# Antibody Fv substitutions against a Pseudomonas immunity protein

The starting design was an antibody Fv, modelled against a Pseudomonas immunity protein with its loops spread over a largely helical surface. All structures and binding outcomes here came from prediction, and none was measured.

Target, possibly one domain of the protein: MSYLESVIINEPIADVLTAFIPRVPYQTIDYLYVQFKFEVIANGELIEVYKQLFKDGVFVKNEKGQPMKGPNWSVPDFVTLNKYRADTLDTPSNPV

Starting Fv: VH: EVQLVQSGPELKKPGASVKVSCKASGYTYTHYLFNWVRQAPGQGLEWMGWISSVEDDTTYADDFKGRFVFSLDTSVSTAYLQISSLKAEDTAVYYCERLGKPTNWGQGTLVTVSS VL: DIQVTQSPSSLSASVGDRVTITCITSTDPLSILNWYQQKPGKVPKLLISGASRLQPGVPSRFSGSGSGTDFTLTISSLQPEDVATYYCLQLYLDLLTFGQGTKVEIK

In silico complex, binder last:
């Protein structure tokens, strides 16, 4: 099971979005849920959680309307605990 | 079941424009996310990009930045591909595709550009 | 830049033969690889998602394997209805990239 598949299947939607946006855009995360946890898309859960993260200050939009980390953003536990990876370089200068 | 029905074949001259439509039916979601894929005669599949109603996000693959414009009209559940300043090399079948379970492809729209 | 190299570009095999198609990607743990089948005159069909997840209704003679940069689609016993062109597709960030395709024919 790939890293992305494991994260999509096992982690709360809010944590997935918080960990990957803006580097991995919303459309890509939608596509991953379609493939690996379709009920999230079918029930409209992904978009509702995404909207709530903006309301909570986890994300904000820049002047171009693009998402960026907000004042209440924090790294999700599955990242800090290295839950799905052997090494701890989950935020290197290049994506892993 | 979700179905994607595309507009019919088009025969155009170089320099003209074309607008291909892709209407979704049986669609139960509050948002739309569509891929556009090109296949020239006898050639492989090329991803052109995506459009979403969620993030005002449109991504074009590098080769499709410029003359190719995606749009959505969510009131009629329809995605559009507009190609301007048509060239002979734009002759292809153009597919729309909706990410879903199962993933749904439109039947394709043949655009033929000949002088 | 993402590059996806698929091989062979075509092959001819007998009914019952084991067929292997390879897709080499530029790598990344933030990418997903899918396999598609396109029969002549038909729209593409998703066979395998996430390198190895067989889609509903796809015959069990199809399997996918691989990780990192090297991925394989296998048909354990080629059947006449398997005549098609096969594509791998890599999703990386906001980009999708098809392999060049492999045309499979019956000898």
């Amino acid at each position: 099971m790939s890293y992305l598949e494991s994260v999509i299947i096992n982690e709360p939607i809010a944590d997935v979005l918080t960990a990957f946006i803006p580097r991995v855009p919303y459309q890509t995360i939608d596509y991953l849920y379609v493939q690996f946890k379709f009920e999230v898309i079918a029930n409209g859960e992904l978009i509702e959680v995404y909207k709530q993260l903006f309301k909570d200050g986890v994300f904000v939009k820049n002047e171009k309307g693009q998402p960026m980390k907000g004042p209440n953003w924090s790294v999700p536990d599955f990242v800090t605990l290295n839950k799905y990876r052997a090494d701890t370089l989950d935020t290197p200068s290049n994506p892993v | 079941e979700v179905q994607l029905v595309q507009s019919g074949p088009e025969l155009k001259k170089p320099g003209a424009s074309v607008k291909v439509s892709c209407k979704a039916s049986g669609y139960t979601y509050t948002h739309y996310l569509f891929n556009w894929v090109r296949q020239a005669p006898g050639q492989g599949l090329e991803w052109m990009g995506w459009i979403s109603s969620v993030e005002d996000d449109t991504t074009y693959a590098d080769d499709f930045k410029g003359r190719f414009v995606f749009s959505l009209d969510t009131s009629v559940s329809t995605a559009y591909l507009q190609i301007s300043s048509l060239k002979a090399e734009d002759t292809a079948v153009y597919y729309c595709e909706r990410l879903g379970k199962p993933t749904n492809w439109g039947q394709g729209t043949l655009v033929t550009v000949s002088s | 830049d993402i590059q996806v190299t698929q091989s062979p570009s075509s092959l001819s095999a007998s009914v019952g033969d084991r067929v292997t198609i390879t897709c080499i990607t530029s790598t990344d743990p933030l990418s997903i690889l899918n396999w598609y089948q396109q029969k002549p005159g038909k729209v593409p069909k998703l066979l395998i998602s996430g390198a190895s997840r067989l889609q509903p209704g796809v015959p069990s003679r199809f399997s996918g394997s691989g990780s990192g940069t090297d991925f394989t689609l296998t048909i354990s016993s080629l059947q006449p209805e398997d005549v098609a062109t096969y594509y791998c597709l890599q999703l990386y960030l906001d980009l999708l990239t098809f392999g060049q395709g492999t045309k499979v024919e019956i000898k």

Numbering runs sequentially along each chain, without an antibody numbering scheme. Binder residues are marked HC (heavy chain) or LC (light chain), and unmarked residues belong to the target.

Both chains converged on the target helix running from Tyr26 to Phe38. HC Trp50, HC Leu99 and LC Leu91 gathered around Tyr31, while HC Arg98 formed a salt bridge with Asp30 and LC Asn34 hydrogen-bonded to Gln35. On one flank, CDR-H2 reached Ile47 and Tyr50. On the other, LC Ile32 lay against Leu4 and Phe36, and LC Arg53 paired with Glu5. Each trial was compared with the incumbent, the best design up to that point.

## Trial 1: LC L93I

LC L93I increased predicted affinity. This CDR-L3 residue hydrogen-bonded to the target's Thr28 through the backbone both before and after, while the framework residue LC Tyr36 lost its bond to Tyr31. Isoleucine branches closer to the backbone and may have suited the loop's shape, but the contacts did not explain the gain. The variant became the incumbent.

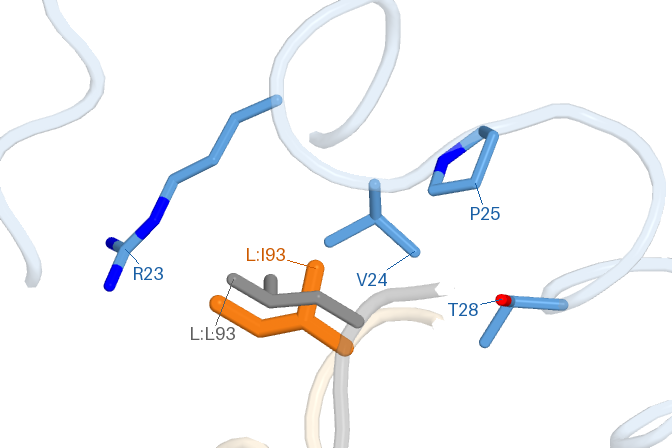
LC L93I near the target's Arg23, Val24, Pro25 and Thr28, with the old side chain gray, the new one orange and target residues blue. In every panel, a dashed line is a polar contact in that particular model; the text follows the consensus of the predictions, so the two can differ.

## Trial 2: LC N34V

With LC N34V, the design ranked lower. In the incumbent, this CDR-L1 asparagine hydrogen-bonded to Tyr31 and Gln35. Valine's side chain cannot form such bonds, and it only grazed Tyr31. The pose shifted: HC Asn35 and HC Gly100 found new hydrogen bonds, but HC Trp50 left Thr28 and Tyr31, and HC Glu55 lost its bond to Tyr50. A branched, nonpolar group seemed a poor match for these polar partners.

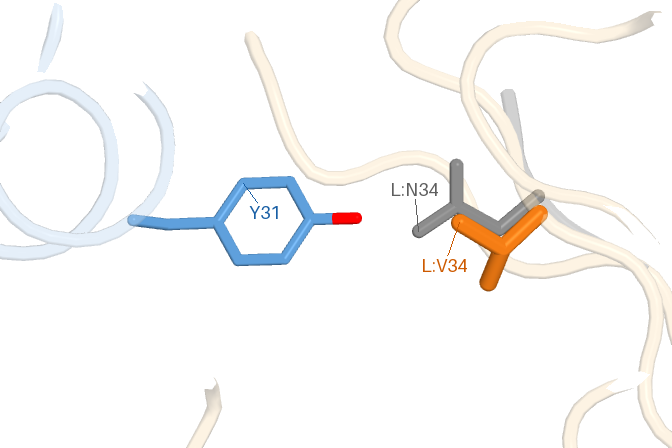
LC N34V beside the target's Tyr31, with the old binder superimposed on the new pose.

## Trial 3: HC T59V, LC L91M and LC Y92L

Together, HC T59V, LC L91M and LC Y92L decreased predicted affinity. HC Val59 gave up threonine's faint contact with Gln27. In CDR-L3, LC Met91 kept Tyr31 and made a backbone hydrogen bond to Thr28, but lacked leucine's packing against Thr28 and Leu32. LC Leu92 reached Leu4 and Val24, where tyrosine had only brushed Arg23. The pose moved, again pulling HC Trp50 off Thr28 and Tyr31. The lost central packing may have outweighed the gains, though no single substitution could be blamed.

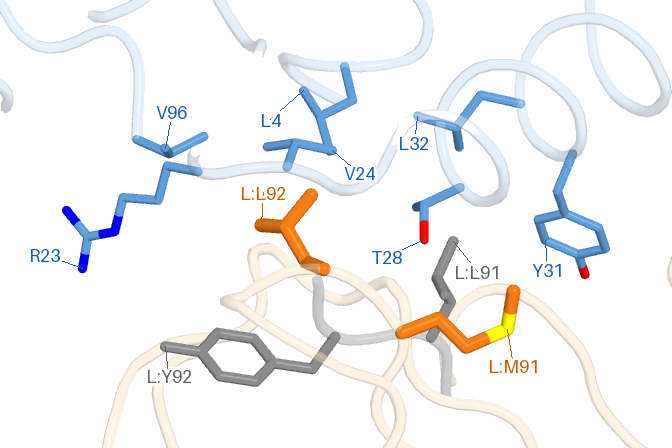
LC L91M and LC Y92L among target residues including Leu4, Val24, Thr28, Tyr31 and Leu32.

## Trial 4: HC V54L

HC V54L was predicted to be damaging. Valine at this CDR-H2 position already nestled against Tyr26, Ile47 and Tyr50, and the longer leucine found no further partners. Neighbouring HC Glu55 stopped packing against Tyr50, and LC Ile32 lost touch with the target's Leu32. The patch probably had little use for extra bulk.

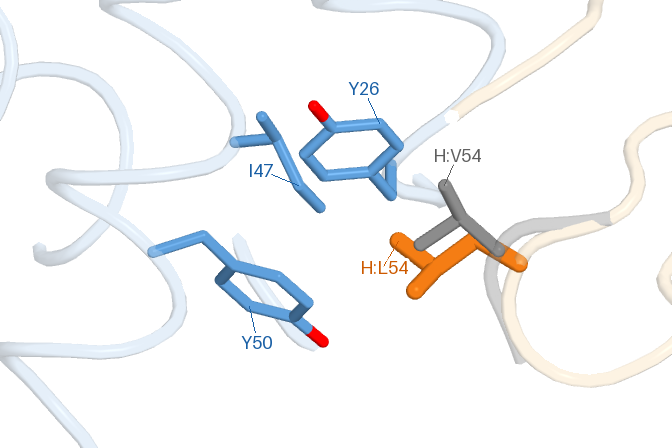
HC V54L beside the target's Tyr26, Ile47 and Tyr50.

## Trial 5: HC L99W, LC L89K and LC L91M

The combination of HC L99W, LC L89K and LC L91M ranked far lower. All the replaced leucines had bordered Tyr31: HC Leu99 and LC Leu91 packed against it, and LC Leu89 touched it lightly. The variant could not be placed reliably on the target, so its contacts were unknown. A bulky ring and a charge so near the hydrophobic centre were plausible causes, but their effects were not separated.

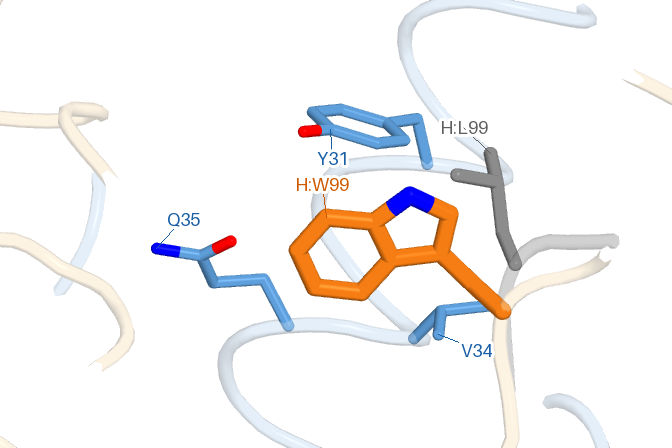
HC L99W with the target's Tyr31, Val34 and Gln35.

## Trial 6: HC L99I

Predicted affinity rose with HC L99I. Like leucine, isoleucine at this CDR-H3 position packed against Tyr31 and Val34, and the design improved even though HC Arg98 lost its salt bridge to Asp30. The same hydrophobic volume in a different shape may have fitted the helix better, although the contacts alone did not show why. This variant became the incumbent.

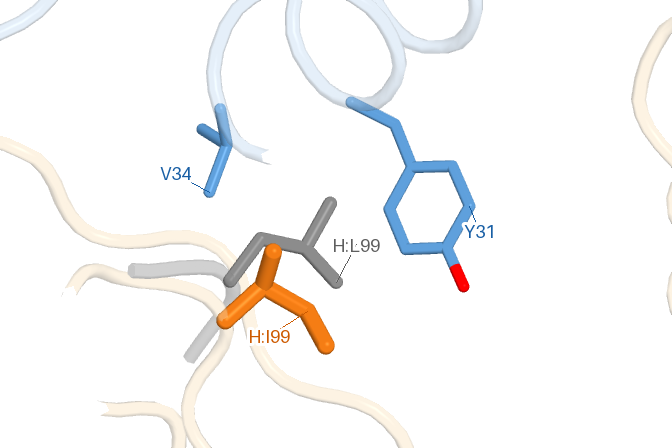
HC L99I against the target's Tyr31 and Val34.

## Trial 7: HC D57Q

HC D57Q was predicted to be tolerated, ranking about level with the incumbent. Aspartate and glutamine both rested against Gln27, suggesting that this CDR-H2 contact did not need a negative charge. The incumbent stayed in place.

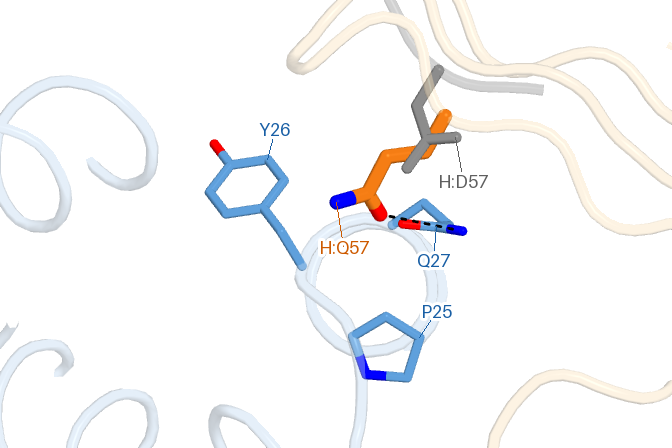
HC D57Q near the target's Pro25, Tyr26 and Gln27.

## Trial 8: HC Y29F, HC D57Y and LC L91P

Predicted affinity fell when HC Y29F, HC D57Y and LC L91P were combined. HC Tyr57 extended aspartate's contact with Gln27 to Pro25, Tyr26 and Pro67, and added a backbone hydrogen bond to Gln27. However, HC Phe29 lost tyrosine's hold on Phe38, and LC Pro91 retained Tyr31 without Thr28 or Leu32. In the altered pose, HC His31 engaged Ala42 through Gly44 while HC Leu33 left Tyr31. As in trial 3, peripheral gains apparently failed to offset central losses, with individual contributions unresolved.

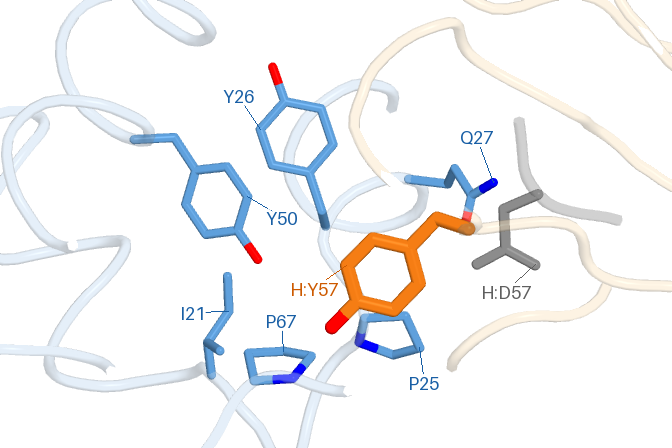
HC D57Y among target residues including Pro25, Tyr26, Gln27 and Pro67.

## Trial 9: HC Y32R, HC D57Q and LC P29D

HC Y32R, HC D57Q and LC P29D were jointly predicted to be advantageous. HC position 32 made no lasting target contact as either tyrosine or arginine, and HC Gln57 remained against Gln27. In CDR-L1, LC Pro29 had only skimmed Tyr3, whereas LC Asp29 formed a salt bridge with Arg85 in a target loop.

That charge pair was an attractive explanation, since HC D57Q alone had been neutral. LC P29D was never tried by itself, however, and HC Y32R could have acted indirectly. All three substitutions passed into the new incumbent.

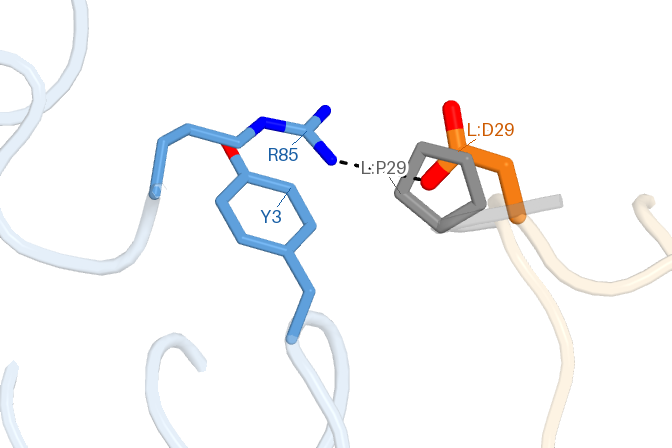
LC P29D with the target's Tyr3 and Arg85.

## Trial 10: LC L30F, LC N34G and LC L96F

LC L30F, LC N34G and LC L96F left predicted affinity about unchanged. LC Leu30 had lain against Phe20 and Arg23, and the larger phenylalanine spread across Leu4, Phe20, Val24, Thr28 and Leu32. LC Gly34 surrendered the hydrogen bonds to Tyr31 and Gln35, while LC Phe96 kept leucine's contact with Tyr31. Elsewhere, HC Glu55 lost its bond to Tyr50, and LC Arg53 stopped packing against Glu5 and Phe36. Broader hydrophobic coverage may have balanced these losses. The set was not carried forward.

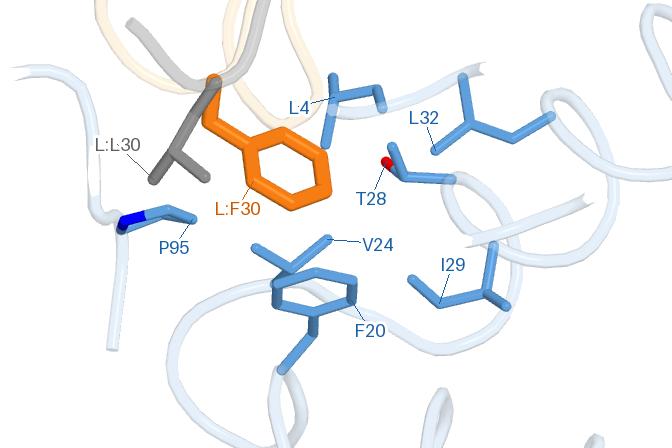
LC L30F among target residues including Leu4, Phe20, Val24, Thr28 and Leu32.

## Trial 11: HC Y29S, HC R32F and HC T59S

A design carrying HC Y29S, HC R32F and HC T59S ranked lower. HC Ser29 dropped tyrosine's marginal contact with Ala42, and HC position 32 still had no stable partner. HC Thr59 had hydrogen-bonded to Gln27, but serine did not, despite keeping a hydroxyl. Threonine's methyl may have helped orient that group, though the CDR-H1 changes could also have caused the decline.

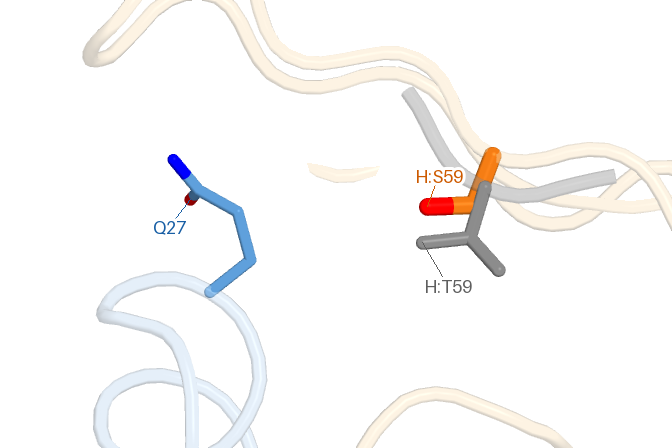
HC T59S beside the target's Gln27.

## Trial 12: LC S49K

LC S49K lowered predicted affinity. The framework serine had sat at the fringe of Gln35 and Phe36. Lysine packed against both and hydrogen-bonded to the Gln35 backbone, and LC Leu30 picked up the target's Val96. Yet LC Asn34 lost its bond to Tyr31, as did HC Glu55 to Tyr50. The long side chain seemingly won its contacts at the expense of the wider fit.

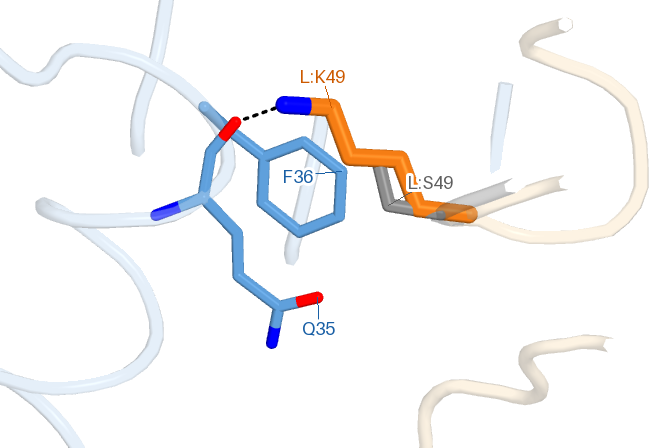
LC S49K beside the target's Gln35 and Phe36.

## Trial 13: LC G50A

The prediction for LC G50A was a decrease in affinity. Glycine in CDR-L2 had made only glancing contact with Glu5 and Phe36, and alanine's methyl settled against Phe36. Meanwhile, LC Asn34 lost its bond to Gln35, LC Leu91 left Leu32, and LC Leu96 left Tyr31. Even a methyl here may have nudged the light chain away from the central helix.

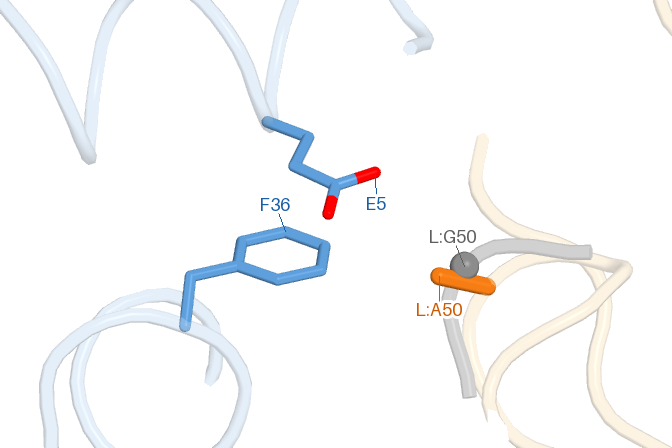
LC G50A near the target's Glu5 and Phe36.

## Trial 14: LC S31P

LC S31P ranked below the incumbent. Serine's slight contacts with the target's Ser2 and Leu4 disappeared, along with the bond from HC Glu55 to Tyr50 and the packing of LC Arg53 against Glu5. Since serine had touched so little, proline's restriction of the CDR-L1 backbone was a plausible cause.

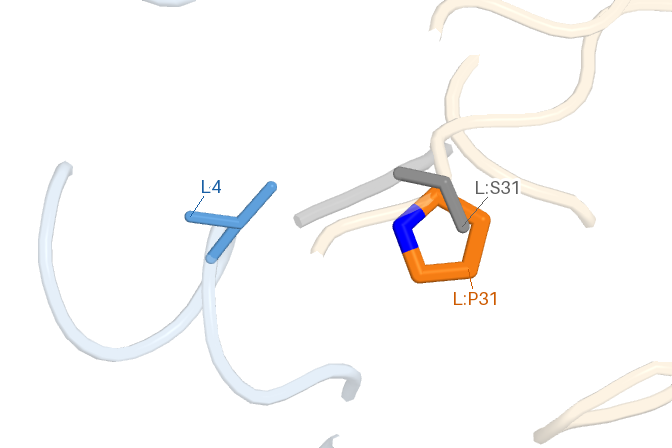
LC S31P near the target's Leu4.

## Trial 15: LC I93T

LC I93T was predicted to damage binding. The backbone hydrogen bond to Thr28 survived, and HC Tyr29 gained Ile41. However, HC Glu55 lost its bond to Tyr50, LC Arg53 its packing against Glu5, and LC Leu96 its contact with Tyr31. Threonine branches like isoleucine but is smaller and polar, so branching alone seemed insufficient. With leucine also ranking below isoleucine, both shape and hydrophobic bulk probably mattered.

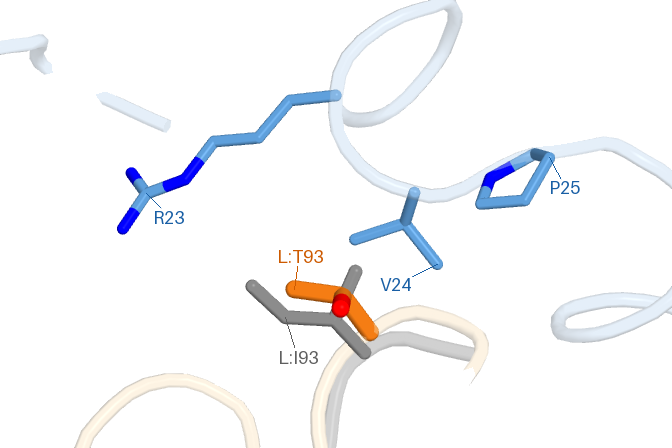
LC I93T near the target's Arg23, Val24 and Pro25.

## Trial 16: LC S31M

With LC S31M, predicted affinity held roughly steady. Methionine, like serine, only brushed Ser2 and Leu4, while LC Leu96 lost contact with Tyr31. Tolerance of this larger side chain supported the idea that proline's drawback lay in the backbone. The incumbent was retained.

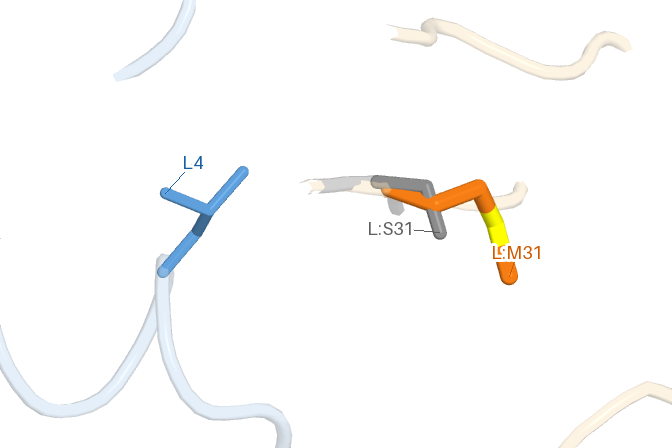
LC S31M near the target's Leu4.

## The final design

The best design was the one from trial 9, carrying HC Y32R, HC D57Q, HC L99I, LC P29D and LC L93I. It ranked far higher than the start, and its interface was predicted with confidence.

Final Fv: VH: EVQLVQSGPELKKPGASVKVSCKASGYTYTHRLFNWVRQAPGQGLEWMGWISSVEDQTTYADDFKGRFVFSLDTSVSTAYLQISSLKAEDTAVYYCERIGKPTNWGQGTLVTVSS VL: DIQVTQSPSSLSASVGDRVTITCITSTDDLSILNWYQQKPGKVPKLLISGASRLQPGVPSRFSGSGSGTDFTLTISSLQPEDVATYYCLQLYIDLLTFGQGTKVEIK

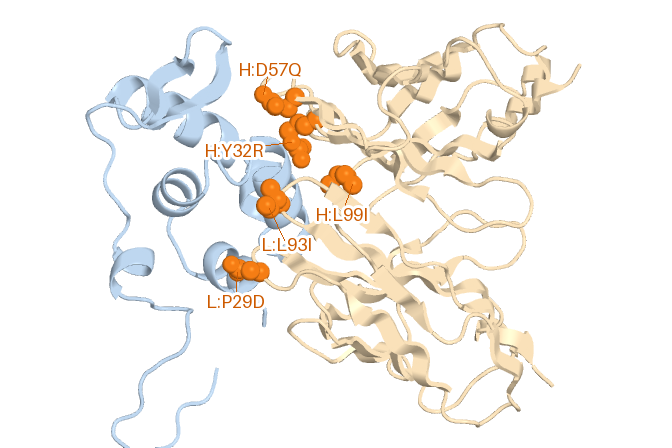
The whole final complex, with the target pale blue, the binder pale orange and side chains that differ from the start as orange spheres.

## What this target wants from a binder

The predictions favored close hydrophobic packing around the target's Tyr31, supplied by HC Leu33, HC Trp50, HC Ile99, LC Leu91 and LC Leu96. Isoleucine was the best residue tried at both HC 99 and LC 93. On the flanks, compact HC Val54 suited Tyr26 and Ile47, while LC Ile32 covered Leu4, Leu32 and Phe36.

Around that core, the favored design matched polar groups: LC Asn34 with Tyr31 and Gln35, HC Thr59 with Gln27, and HC Glu55 with Tyr50. It also paired HC Glu55 with Lys61, LC Arg53 with Glu5, and LC Asp29 with Arg85. Most of these pairings were not tested in isolation, and the bonds from LC Asn34 could be lost without a net penalty in one combination. HC 57 accepted aspartate or glutamine, and LC 31 serine or methionine.

The predictions disfavored the larger residues tried at HC 54, LC 49 and LC 50, as well as valine at LC 34, proline at LC 31 and threonine at LC 93. Every combination that replaced LC Leu91 also ranked lower. Overall, they favored preserving the fit along the central helix over adding contacts that disturbed it.